# A nanobody on a helix-turn-helix surface

The surface this nanobody covers is made of short helical stretches and neighbouring loops, where charged and nonpolar side chains lie close together. It belongs to a helix-turn-helix domain protein from Desulfovibrionaceae.

Target sequence: MKRDGNKIRAWMVERRISVSDVARSAGISRSMVSETIHGRRNNRKALRALIEVGCPEKLLSLPEDLQGQQAA

Starting nanobody (VHH): EVQLVESGGGLVQPGGSLRLSCAASGFVFHIYYMSWVRQAPGKGLEWIGRILNGDDIKYNPSLKSLVTISRDNSKNTLYLQMNSLRAEDTATYYCARVTPRSRPFDGIWGQGTTVTVSS

Backbone model:
Amino acid sequence: MKRDGNKIRAWMVERRISVSDVARSAGISRSMVSETIHGRRNNRKALRALIEVGCPEKLLSLPEDLQGQQAA
Amino acid sequence: EVQLVESGGGLVQPGGSLRLSCAASGFVFHIYYMSWVRQAPGKGLEWIGRILNGDDIKYNPSLKSLVTISRDNSKNTLYLQMNSLRAEDTATYYCARVTPRSRPFDGIWGQGTTVTVSS
């Protein structure tokens, strides 16, 4: 499963969210967040943090257990 | 520990204005959606609106002309400006940290601040 890390990072830049912000929110290292964004890892804490701050689900190629966002 | 503390409530005359504050701590404030909700005495909850940033704000349509939500990320503070207040705006006002997946009344809430609109 591969993510388009460039699209995720572009979204983050537009939202003014840094990799460090996500790492602090998720309680994990910046490298774990970066590797998850680029599809080398599938860290659930990083993915959950990105969902919580509004990253479009379609960019994240979520594992099955994280799919199925509820509408507000 | 996530903490939200509302302040600025009090007694105000009809037609008056009031600005509420919500001081946030224990989380990365600027990346989260924040929301205001109110509850009049003996009534149900009423969603006021939510904000991510200046370009992503949504309001309850029935309140849109009366309220303005803003935030100052350098101060970790959420604000609610209320104008032309009426007796029916008497309520406890709560701020909340929410997510796009939250229902209108889900989230982590503060303790509330009470606004009384009376002559």
């Amino acid at each position: 499963m591969k993510r388009d890390g460039n699209k995720i990072r572009a979204w983050m830049v537009e939202r003014r969210i840094s990799v460090s912000d996500v790492a602090r929110s998720a309680g994990i290292s910046r490298s774990m967040v970066s590797e998850t964004i680029h599809g080398r890892r599938n860290n659930r804490k990083a993915l959950r943090a990105l969902i919580e701050v509004g990253c479009p689900e379609k960019l994240l190629s979520l594992p099955e257990d994280l799919q199925g966002q509820q509408a507000a | 520990e996530v903490q939200l503390v509302e302040s600025g409530g009090g007694l105000v005359q009809p037609g008056g204005s009031l600005r509420l504050s919500c001081a946030a701590s224990g989380f990365v404030f600027h990346i989260y959606y924040m929301s205001w909700v109110r509850q009049a005495p003996g009534k149900g909850l009423e969603w006021i609106g939510r904000i991510l940033n200046g370009d992503d704000i949504k309001y309850n349509p029935s309140l849109k002309s009366l309220v303005t939500i803003s935030r100052d990320n350098s101060k970790n503070t959420l604000y609610l400006q209320m104008n032309s207040l009426r007796a029916e705006d008497t309520a406890t006002y709560y701020c909340a940290r929410v997510t796009p997946r939250s229902r209108p009344f889900d989230g982590i809430w503060g303790q509330g601040t009470t606004v009384t609109v009376s002559s």

Every structure and every change in binding described here is a computer prediction, with nothing measured. Numbering runs sequentially along each chain and follows no antibody scheme. Mutations are always in the binder, whose binding loops are CDR1, CDR2 and CDR3, and residues belong to the binder unless marked as the target's. Each design is built from and compared with the parent, the best design so far.

## CDR1 and CDR3 around target Asp21 and Glu52

What happens when CDR3 of the starting nanobody takes Pro100Val and Arg101Leu?

Result: The pair is predicted to be deleterious. In the parent, Pro100 rests against target Gly54 and Arg101 grazes target Gln70. The variant cannot be placed reliably on the target, so contacts do not reveal whether the lost ring or the lost charge matters more.

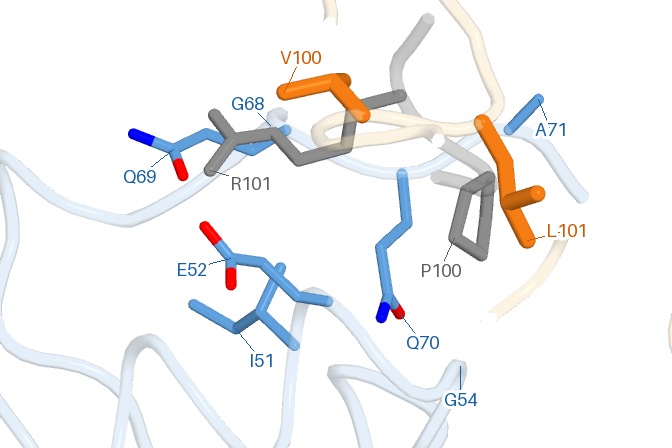
Pro100Val and Arg101Leu near target Gly54 and Gln70, with old side chains gray, new ones orange and target residues blue. Throughout, dashed lines are the polar contacts of just the one model drawn; a bond that most other predictions lack is treated as absent in the text.

How does the binder fare with Val28Ile and His30Arg in CDR1, plus Pro100Gly in CDR3?

Result: These mutations are predicted to be strongly beneficial, and this design becomes the parent. Where His30 hydrogen-bonds to target Asp21, the longer, positive Arg30 forms a salt bridge and also bonds to the backbone of target Arg16. Ile28 keeps valine's contacts with target Asp21 and Arg24, while Gly100 trades packing against target Gly54 for a backbone-to-backbone hydrogen bond with target Glu52. Nearby, the Ile31 backbone gains a bond to target Arg15, and Tyr32 loses one to target Glu52. The charge pair plausibly helps, though no mutation is tested alone.

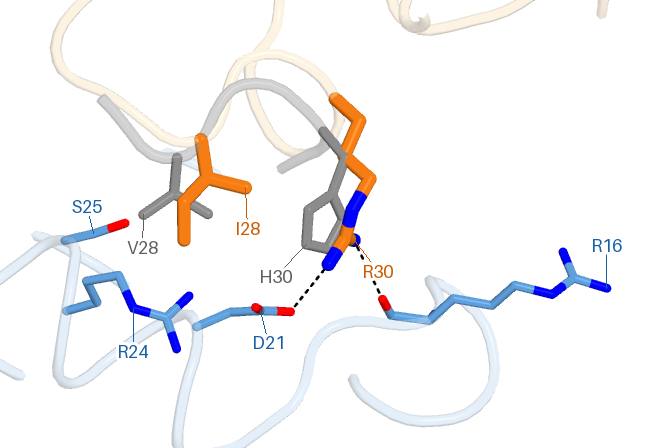
Val28Ile and His30Arg beside target Arg16, Asp21 and Arg24.

What follows from Gly54Pro in CDR2 with Gly100Tyr and Arg103Glu in CDR3?

Result: The predicted effect is deleterious. Tyr100 reaches target Arg48, Ile51 and Gln69 but gives up glycine's backbone bond. Glu103 loses arginine's light contact with target Glu57, which may repel it, and binder position 54 has no lasting contact either way. New contacts alone do not make a better design.

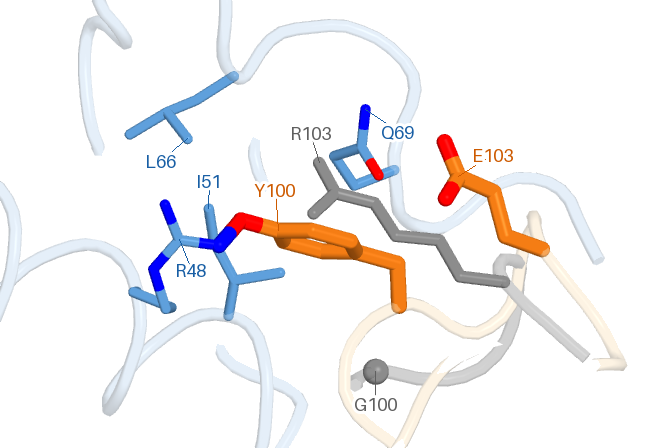
Gly100Tyr and Arg103Glu with target Arg48, Ile51 and Gln69, the old binder overlaid on the new pose.

What do Tyr32Asn in CDR1 and Arg103Tyr in CDR3 do together?

Result: They are predicted to be strongly deleterious. The parent's Tyr32 lies against target Glu52 and Val53, whereas Arg103 only brushes the target. No dependable complex emerges for the variant, but asparagine is probably too small and polar to replace the ring.

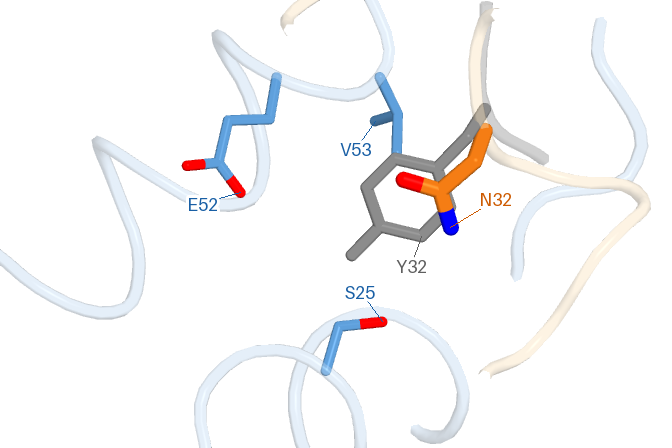
Tyr32Asn beside target Ser25, Glu52 and Val53.

How are Ile28Leu in CDR1 and Ser102Asn in CDR3 received?

Result: This combination is predicted to be deleterious. Leu28 keeps isoleucine's contact with target Asp21 but loses target Arg24, suggesting that side-chain shape matters here. Asn102 meets target Ala71 more loosely than serine does. A salt bridge appears between Asp56 and target Arg15, while the Ile31 backbone loses its bond to that arginine.

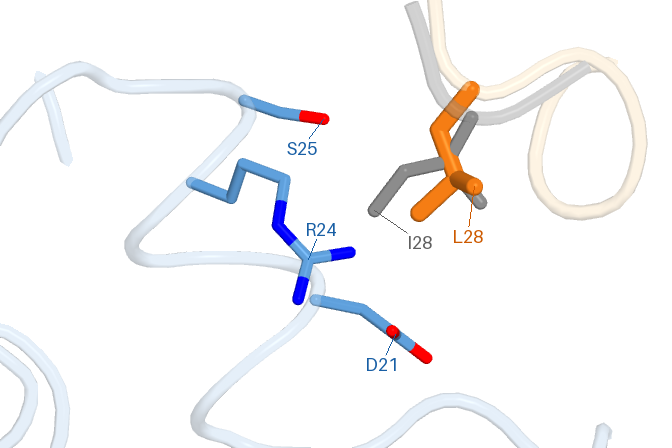
Ile28Leu beside target Asp21, Arg24 and Ser25.

## In and around the target's Ile17 and Val53 patch

What if two CDR1 neighbours change at once, through Ile31Met and Tyr32Met?

Result: The prediction is strongly deleterious. In the parent, Ile31 sits on target Ile17 and Val53, and Tyr32 shares that valine. The variant has no reliable placement. Methionine is nonpolar too, so this patch may need the firmer shapes of a branched chain and a ring.

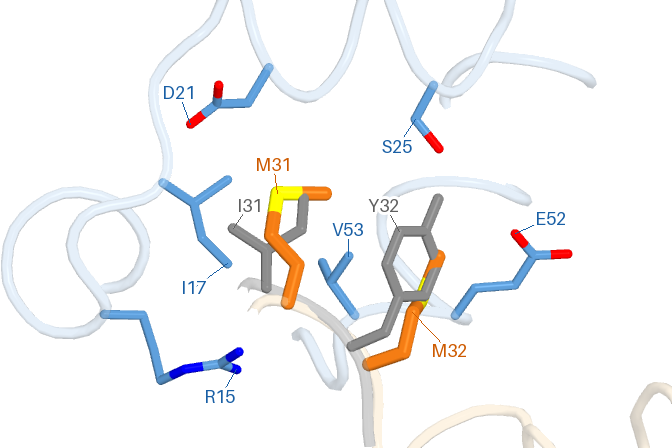
Ile31Met and Tyr32Met near target Ile17, Glu52 and Val53.

What comes of removing a carbon with Ile31Val in CDR1 and adding one with Gly100Ala in CDR3?

Result: Together they are predicted to be strongly deleterious. Valine may fall short of spanning target Ile17 and Val53, and alanine may disturb glycine's backbone bond to target Glu52. Without a trustworthy structure of the variant, both ideas remain inferences.

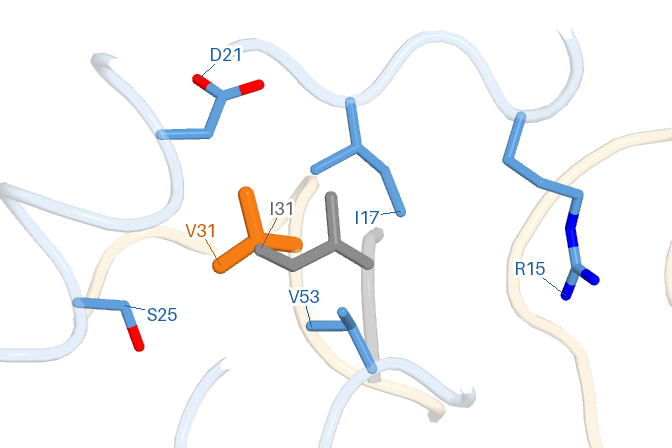
Ile31Val near target Ile17, Asp21 and Val53.

How does a design with one mutation per loop, Tyr32Gln, Leu52Asp and Ser102Gln, compare?

Result: The set is predicted to be deleterious. Asp52 turns leucine's packing against target Arg15 into a salt bridge, but Gln32 only skims target Glu52 and Val53, and Gln102 leaves target Ala71. The backbone bonds from Ile31 and Gly100 also disappear. These losses seem to outweigh the charge pair and new contacts from Tyr33 and Asn53.

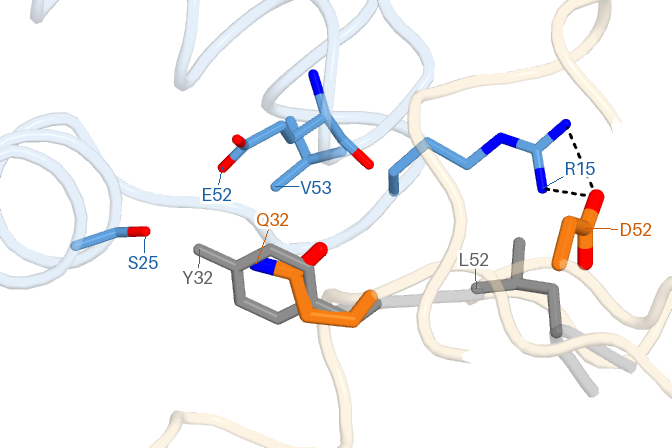
Tyr32Gln and Leu52Asp with target Arg15, Glu52 and Val53.

What happens when Ile31Val is paired instead with Thr99Ser in CDR3?

Result: A strongly deleterious effect is predicted, and the binding arrangement is left uncertain. Each mutation trims a packing side chain, Ile31 from target Ile17 and Val53, and Thr99 from target Ile51 and Glu52. Two large setbacks now share Ile31Val, which casts suspicion on it without isolating it.

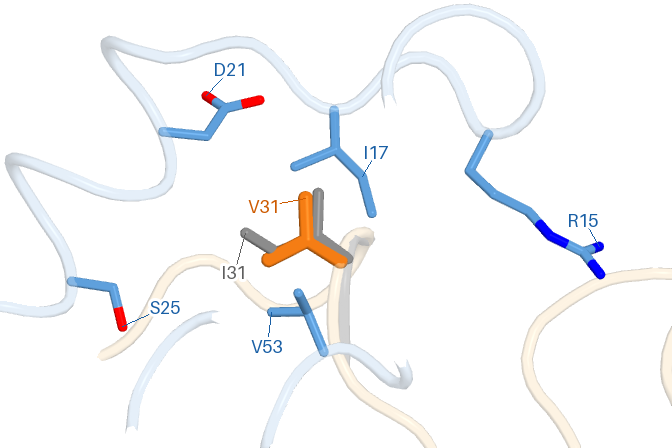
Ile31Val with target Arg15, Ile17 and Val53.

Where do Arg30Leu in CDR1 and Arg103Pro in CDR3 lead?

Result: They are predicted to be strongly deleterious. Leucine cannot reproduce arginine's salt bridge to target Asp21 or its bond to the target Arg16 backbone. Proline replaces a residue with only faint contacts but could reshape CDR3. The modelled complex is too uncertain to separate these possibilities.

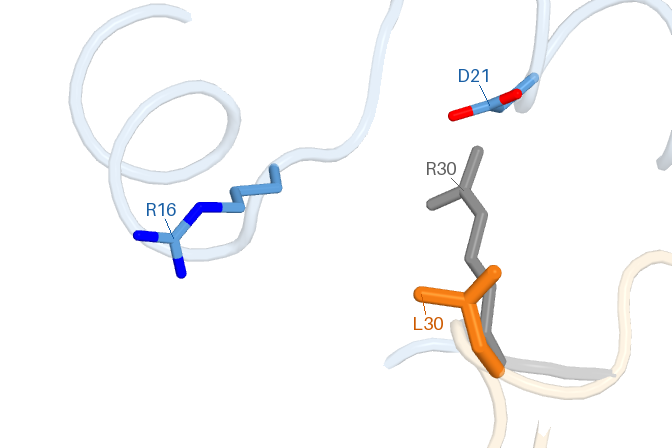
Arg30Leu near target Arg16 and Asp21, the variant overlaid on the parent's pose.

What is the effect of Tyr32Phe and Tyr33His in CDR1 with Ser102Asp in CDR3?

Result: The trio is predicted to be deleterious. Phe32 preserves the ring's packing against target Glu52 and Val53, and position 33 stays in light contact, but Asp102 loses target Ala71. The binder shifts, and target Glu52 loses both its salt bridge with Arg97 and its backbone bond with Gly100. The cost may lie in this wider rearrangement.

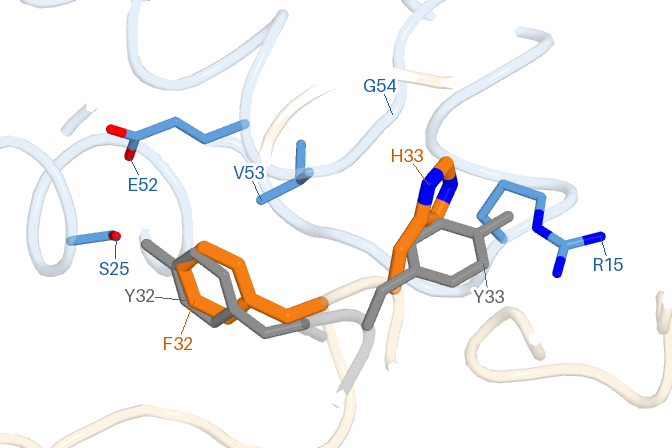
Tyr32Phe and Tyr33His near target Glu52, Val53 and Gly54.

## The target's Arg15, Arg24 and Glu57

What happens when CDR2 takes both Leu52Asp and Gly54Leu?

Result: The pair is predicted to be beneficial, and both mutations pass into the new parent. Asp52 replaces nonpolar contact with a salt bridge to target Arg15. Leu54 lies against target Arg15 and Arg16, where glycine has no steady contact. Asn53 gains hydrogen bonds to target Arg15 and its backbone, as Ile31 loses its own. Arginine has a charged tip on a hydrocarbon stem, so an acid and a leucine plausibly suit it together.

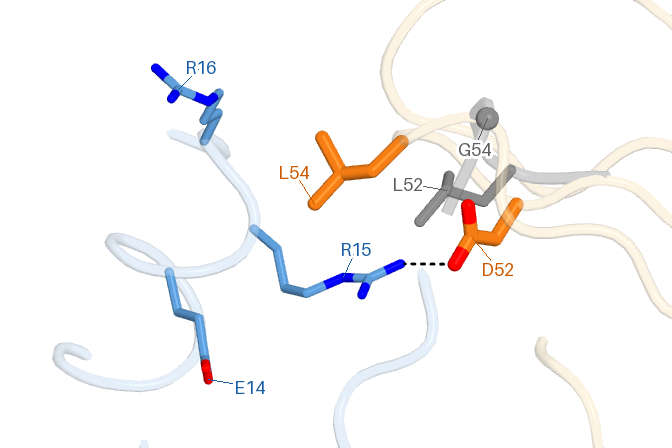
Leu52Asp and Gly54Leu beside target Glu14, Arg15 and Arg16, the old binder overlaid on the new pose.

How does this parent respond to Ile28Arg and Tyr32Trp in CDR1?

Result: The change is predicted to be strongly deleterious, and no credible placement is found. Arginine would put a positive charge where Ile28 touches target Arg24. Tryptophan may be too bulky for tyrosine's place on target Glu52 and Val53, and may forfeit its hydrogen bond to target Ser25 in this parent.

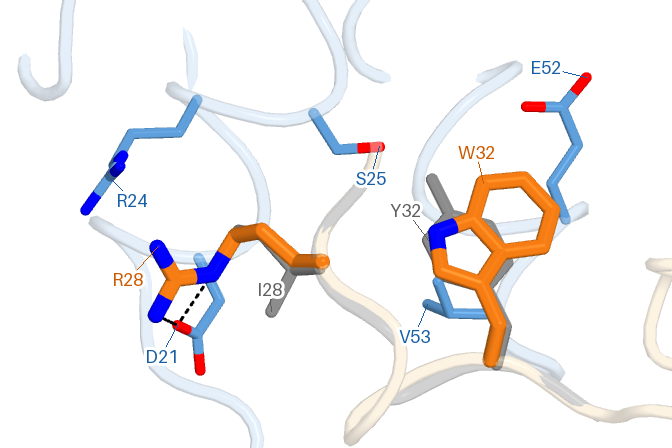
Ile28Arg and Tyr32Trp with target Arg24, Ser25, Glu52 and Val53.

What about Arg30Glu and Tyr33Trp, also in CDR1?

Result: The predicted outcome is strongly deleterious. Glu30 loses the salt bridge to target Asp21 and finds no other partner, as expected if the two acids repel. Trp33 merely brushes target Val53, which tyrosine packs against, and Ile31 comes away from target Ile17.

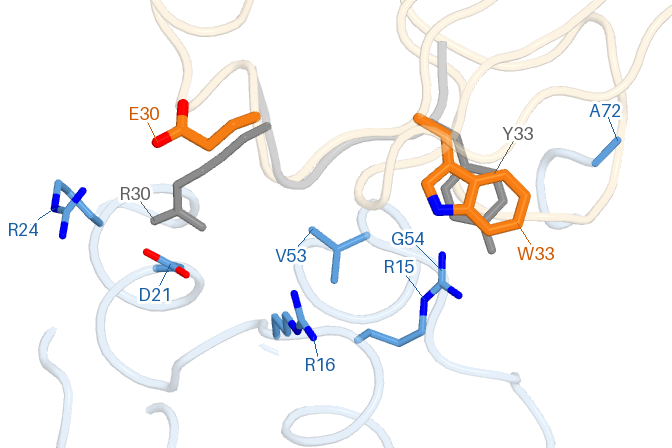
Arg30Glu and Tyr33Trp near target Arg15, Asp21 and Val53.

What do Tyr33His, Asp52Leu and Gly100Ile, spread across the three loops, bring?

Result: They are predicted to be deleterious. The binder shifts, with His33 bonding to the backbone of target Val53, Ile100 moving its backbone bond from target Glu52 to target Ala71, and Arg101 pairing with target Glu57. However, Leu52 gives up the salt bridge to target Arg15 and Thr99 leaves target Ile51, losses the new contacts apparently cannot repay.

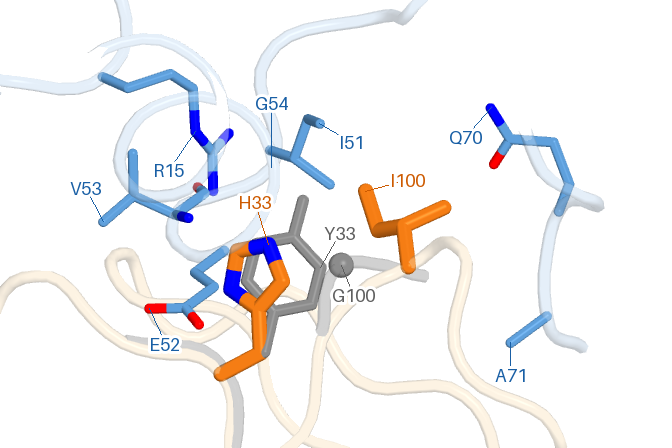
Tyr33His and Gly100Ile near target Val53, Gly54 and Ala71.

How does the design fare with Ile28Val in CDR1 and Arg103Gly in CDR3?

Result: A deleterious effect is predicted. Val28 keeps target Arg24 but exchanges target Asp21 for target Ser25. Gly103 loses the salt bridge that arginine makes to target Glu57 in this parent, although Arg101 takes it over. Thr99 loses target Ile51 and Gly100 its backbone bond, suggesting that CDR3 sits less well.

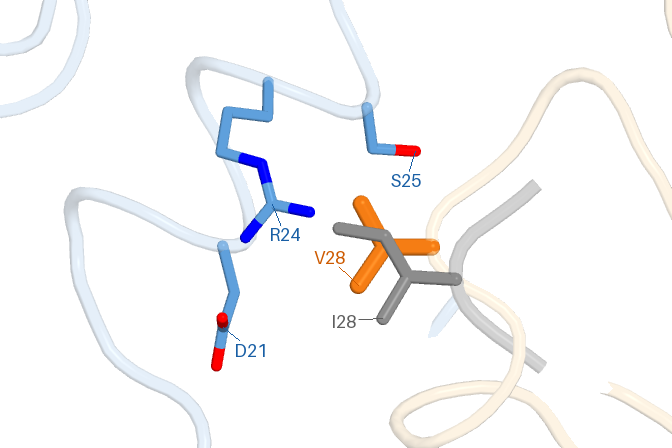
Ile28Val beside target Asp21, Arg24 and Ser25.

## CDR3 along target Ile51 and Glu52

What happens with the adjacent CDR3 mutations Thr99Tyr and Gly100Pro?

Result: They are predicted to be beneficial, and this design becomes the parent. Tyr99 keeps threonine's contacts with target Ile51 and Glu52, and extends to target Ala71, packing against it and hydrogen-bonding to its backbone. Pro100 gives up the backbone bond to target Glu52 and rests on target Gly54 again. Proline may steady the loop while tyrosine adds reach, but their contributions are not separated.

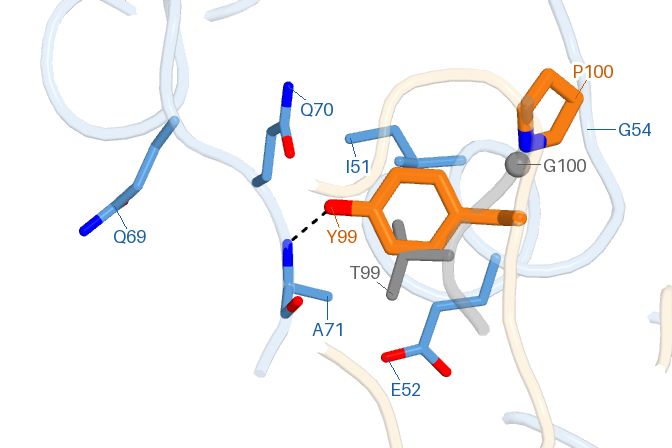
Thr99Tyr and Gly100Pro near target Ile51, Glu52, Gly54 and Ala71.

What follows from placing two arginines in CDR3, Val98Arg and Tyr99Arg?

Result: The pair is predicted to be deleterious. Arg99 still lies on target Ile51 and Glu52 but loses target Ala71, and Arg98 lacks even valine's faint contact. Despite new contacts from Pro100 and Arg101, Arg97 loses its salt bridge to target Glu52, perhaps because neighbouring positive charges crowd it.

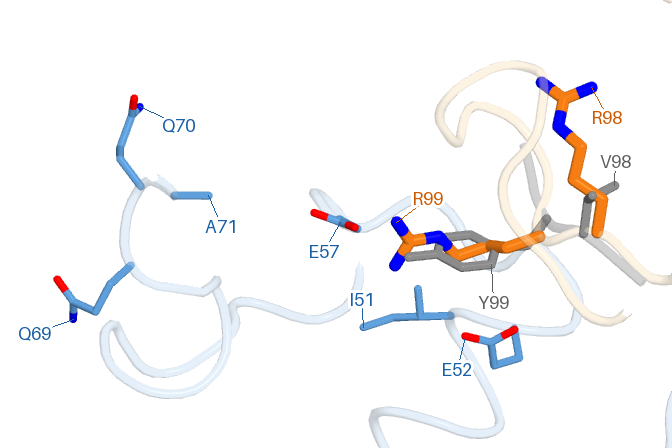
Val98Arg and Tyr99Arg with target Ile51, Glu52 and Ala71.

How do Leu54Gln in CDR2 and Arg97Lys in CDR3 compare with the parent?

Result: Their predicted effect is deleterious. Gln54 touches target Arg15 and bonds to its backbone but loses target Arg16, while Asp52 and Asn53 lose their bonds to target Arg15. Lys97 keeps the positive charge yet loses the salt bridge to target Glu52, possibly through shorter reach. Contacts gained elsewhere do not appear to compensate.

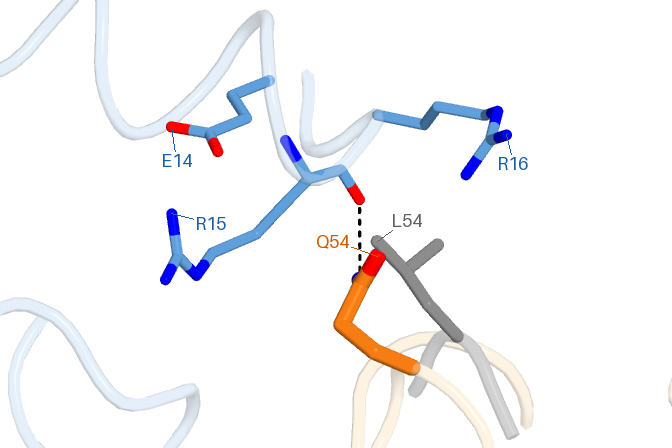
Leu54Gln beside target Glu14, Arg15 and Arg16.

## The interface as a whole

The best design overall carries Val28Ile, His30Arg, Leu52Asp, Gly54Leu and Thr99Tyr, with position 100 back at its starting proline. Relative to the start, this set is predicted to be strongly beneficial, and the interface is modelled with confidence.

Final sequence: EVQLVESGGGLVQPGGSLRLSCAASGFIFRIYYMSWVRQAPGKGLEWIGRIDNLDDIKYNPSLKSLVTISRDNSKNTLYLQMNSLRAEDTATYYCARVYPRSRPFDGIWGQGTTVTVSS

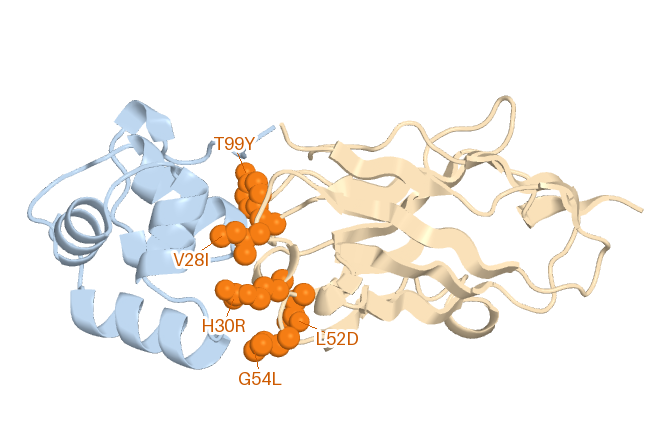
The whole final complex, with the target pale blue, the binder pale orange and side chains that differ from the start as orange spheres.

In CDR1, the predictions favor isoleucine at 28 against target Asp21 and Arg24, and a long positive side chain at 30 for target Asp21. Ile31 and Tyr32 cover the patch around target Ile17 and Val53, and every design that alters either is predicted to bind less well.

In CDR2, they favor surrounding target Arg15 with an acid at 52, hydrogen bonds from Asn53 and a nonpolar side chain at 54. In CDR3, they favor Arg97 for target Glu52, and Tyr99 spanning target Ile51 and Ala71 with Pro100 beside it.

They weigh against shrinking Ile31, replacing Tyr32, removing or reversing the charge at 30, and adding arginines at 28, 98 or 99. Because every design changes several residues, these preferences are best read as patterns across combinations, in which new contacts tend to help when the central packing and charge pairs stay in place.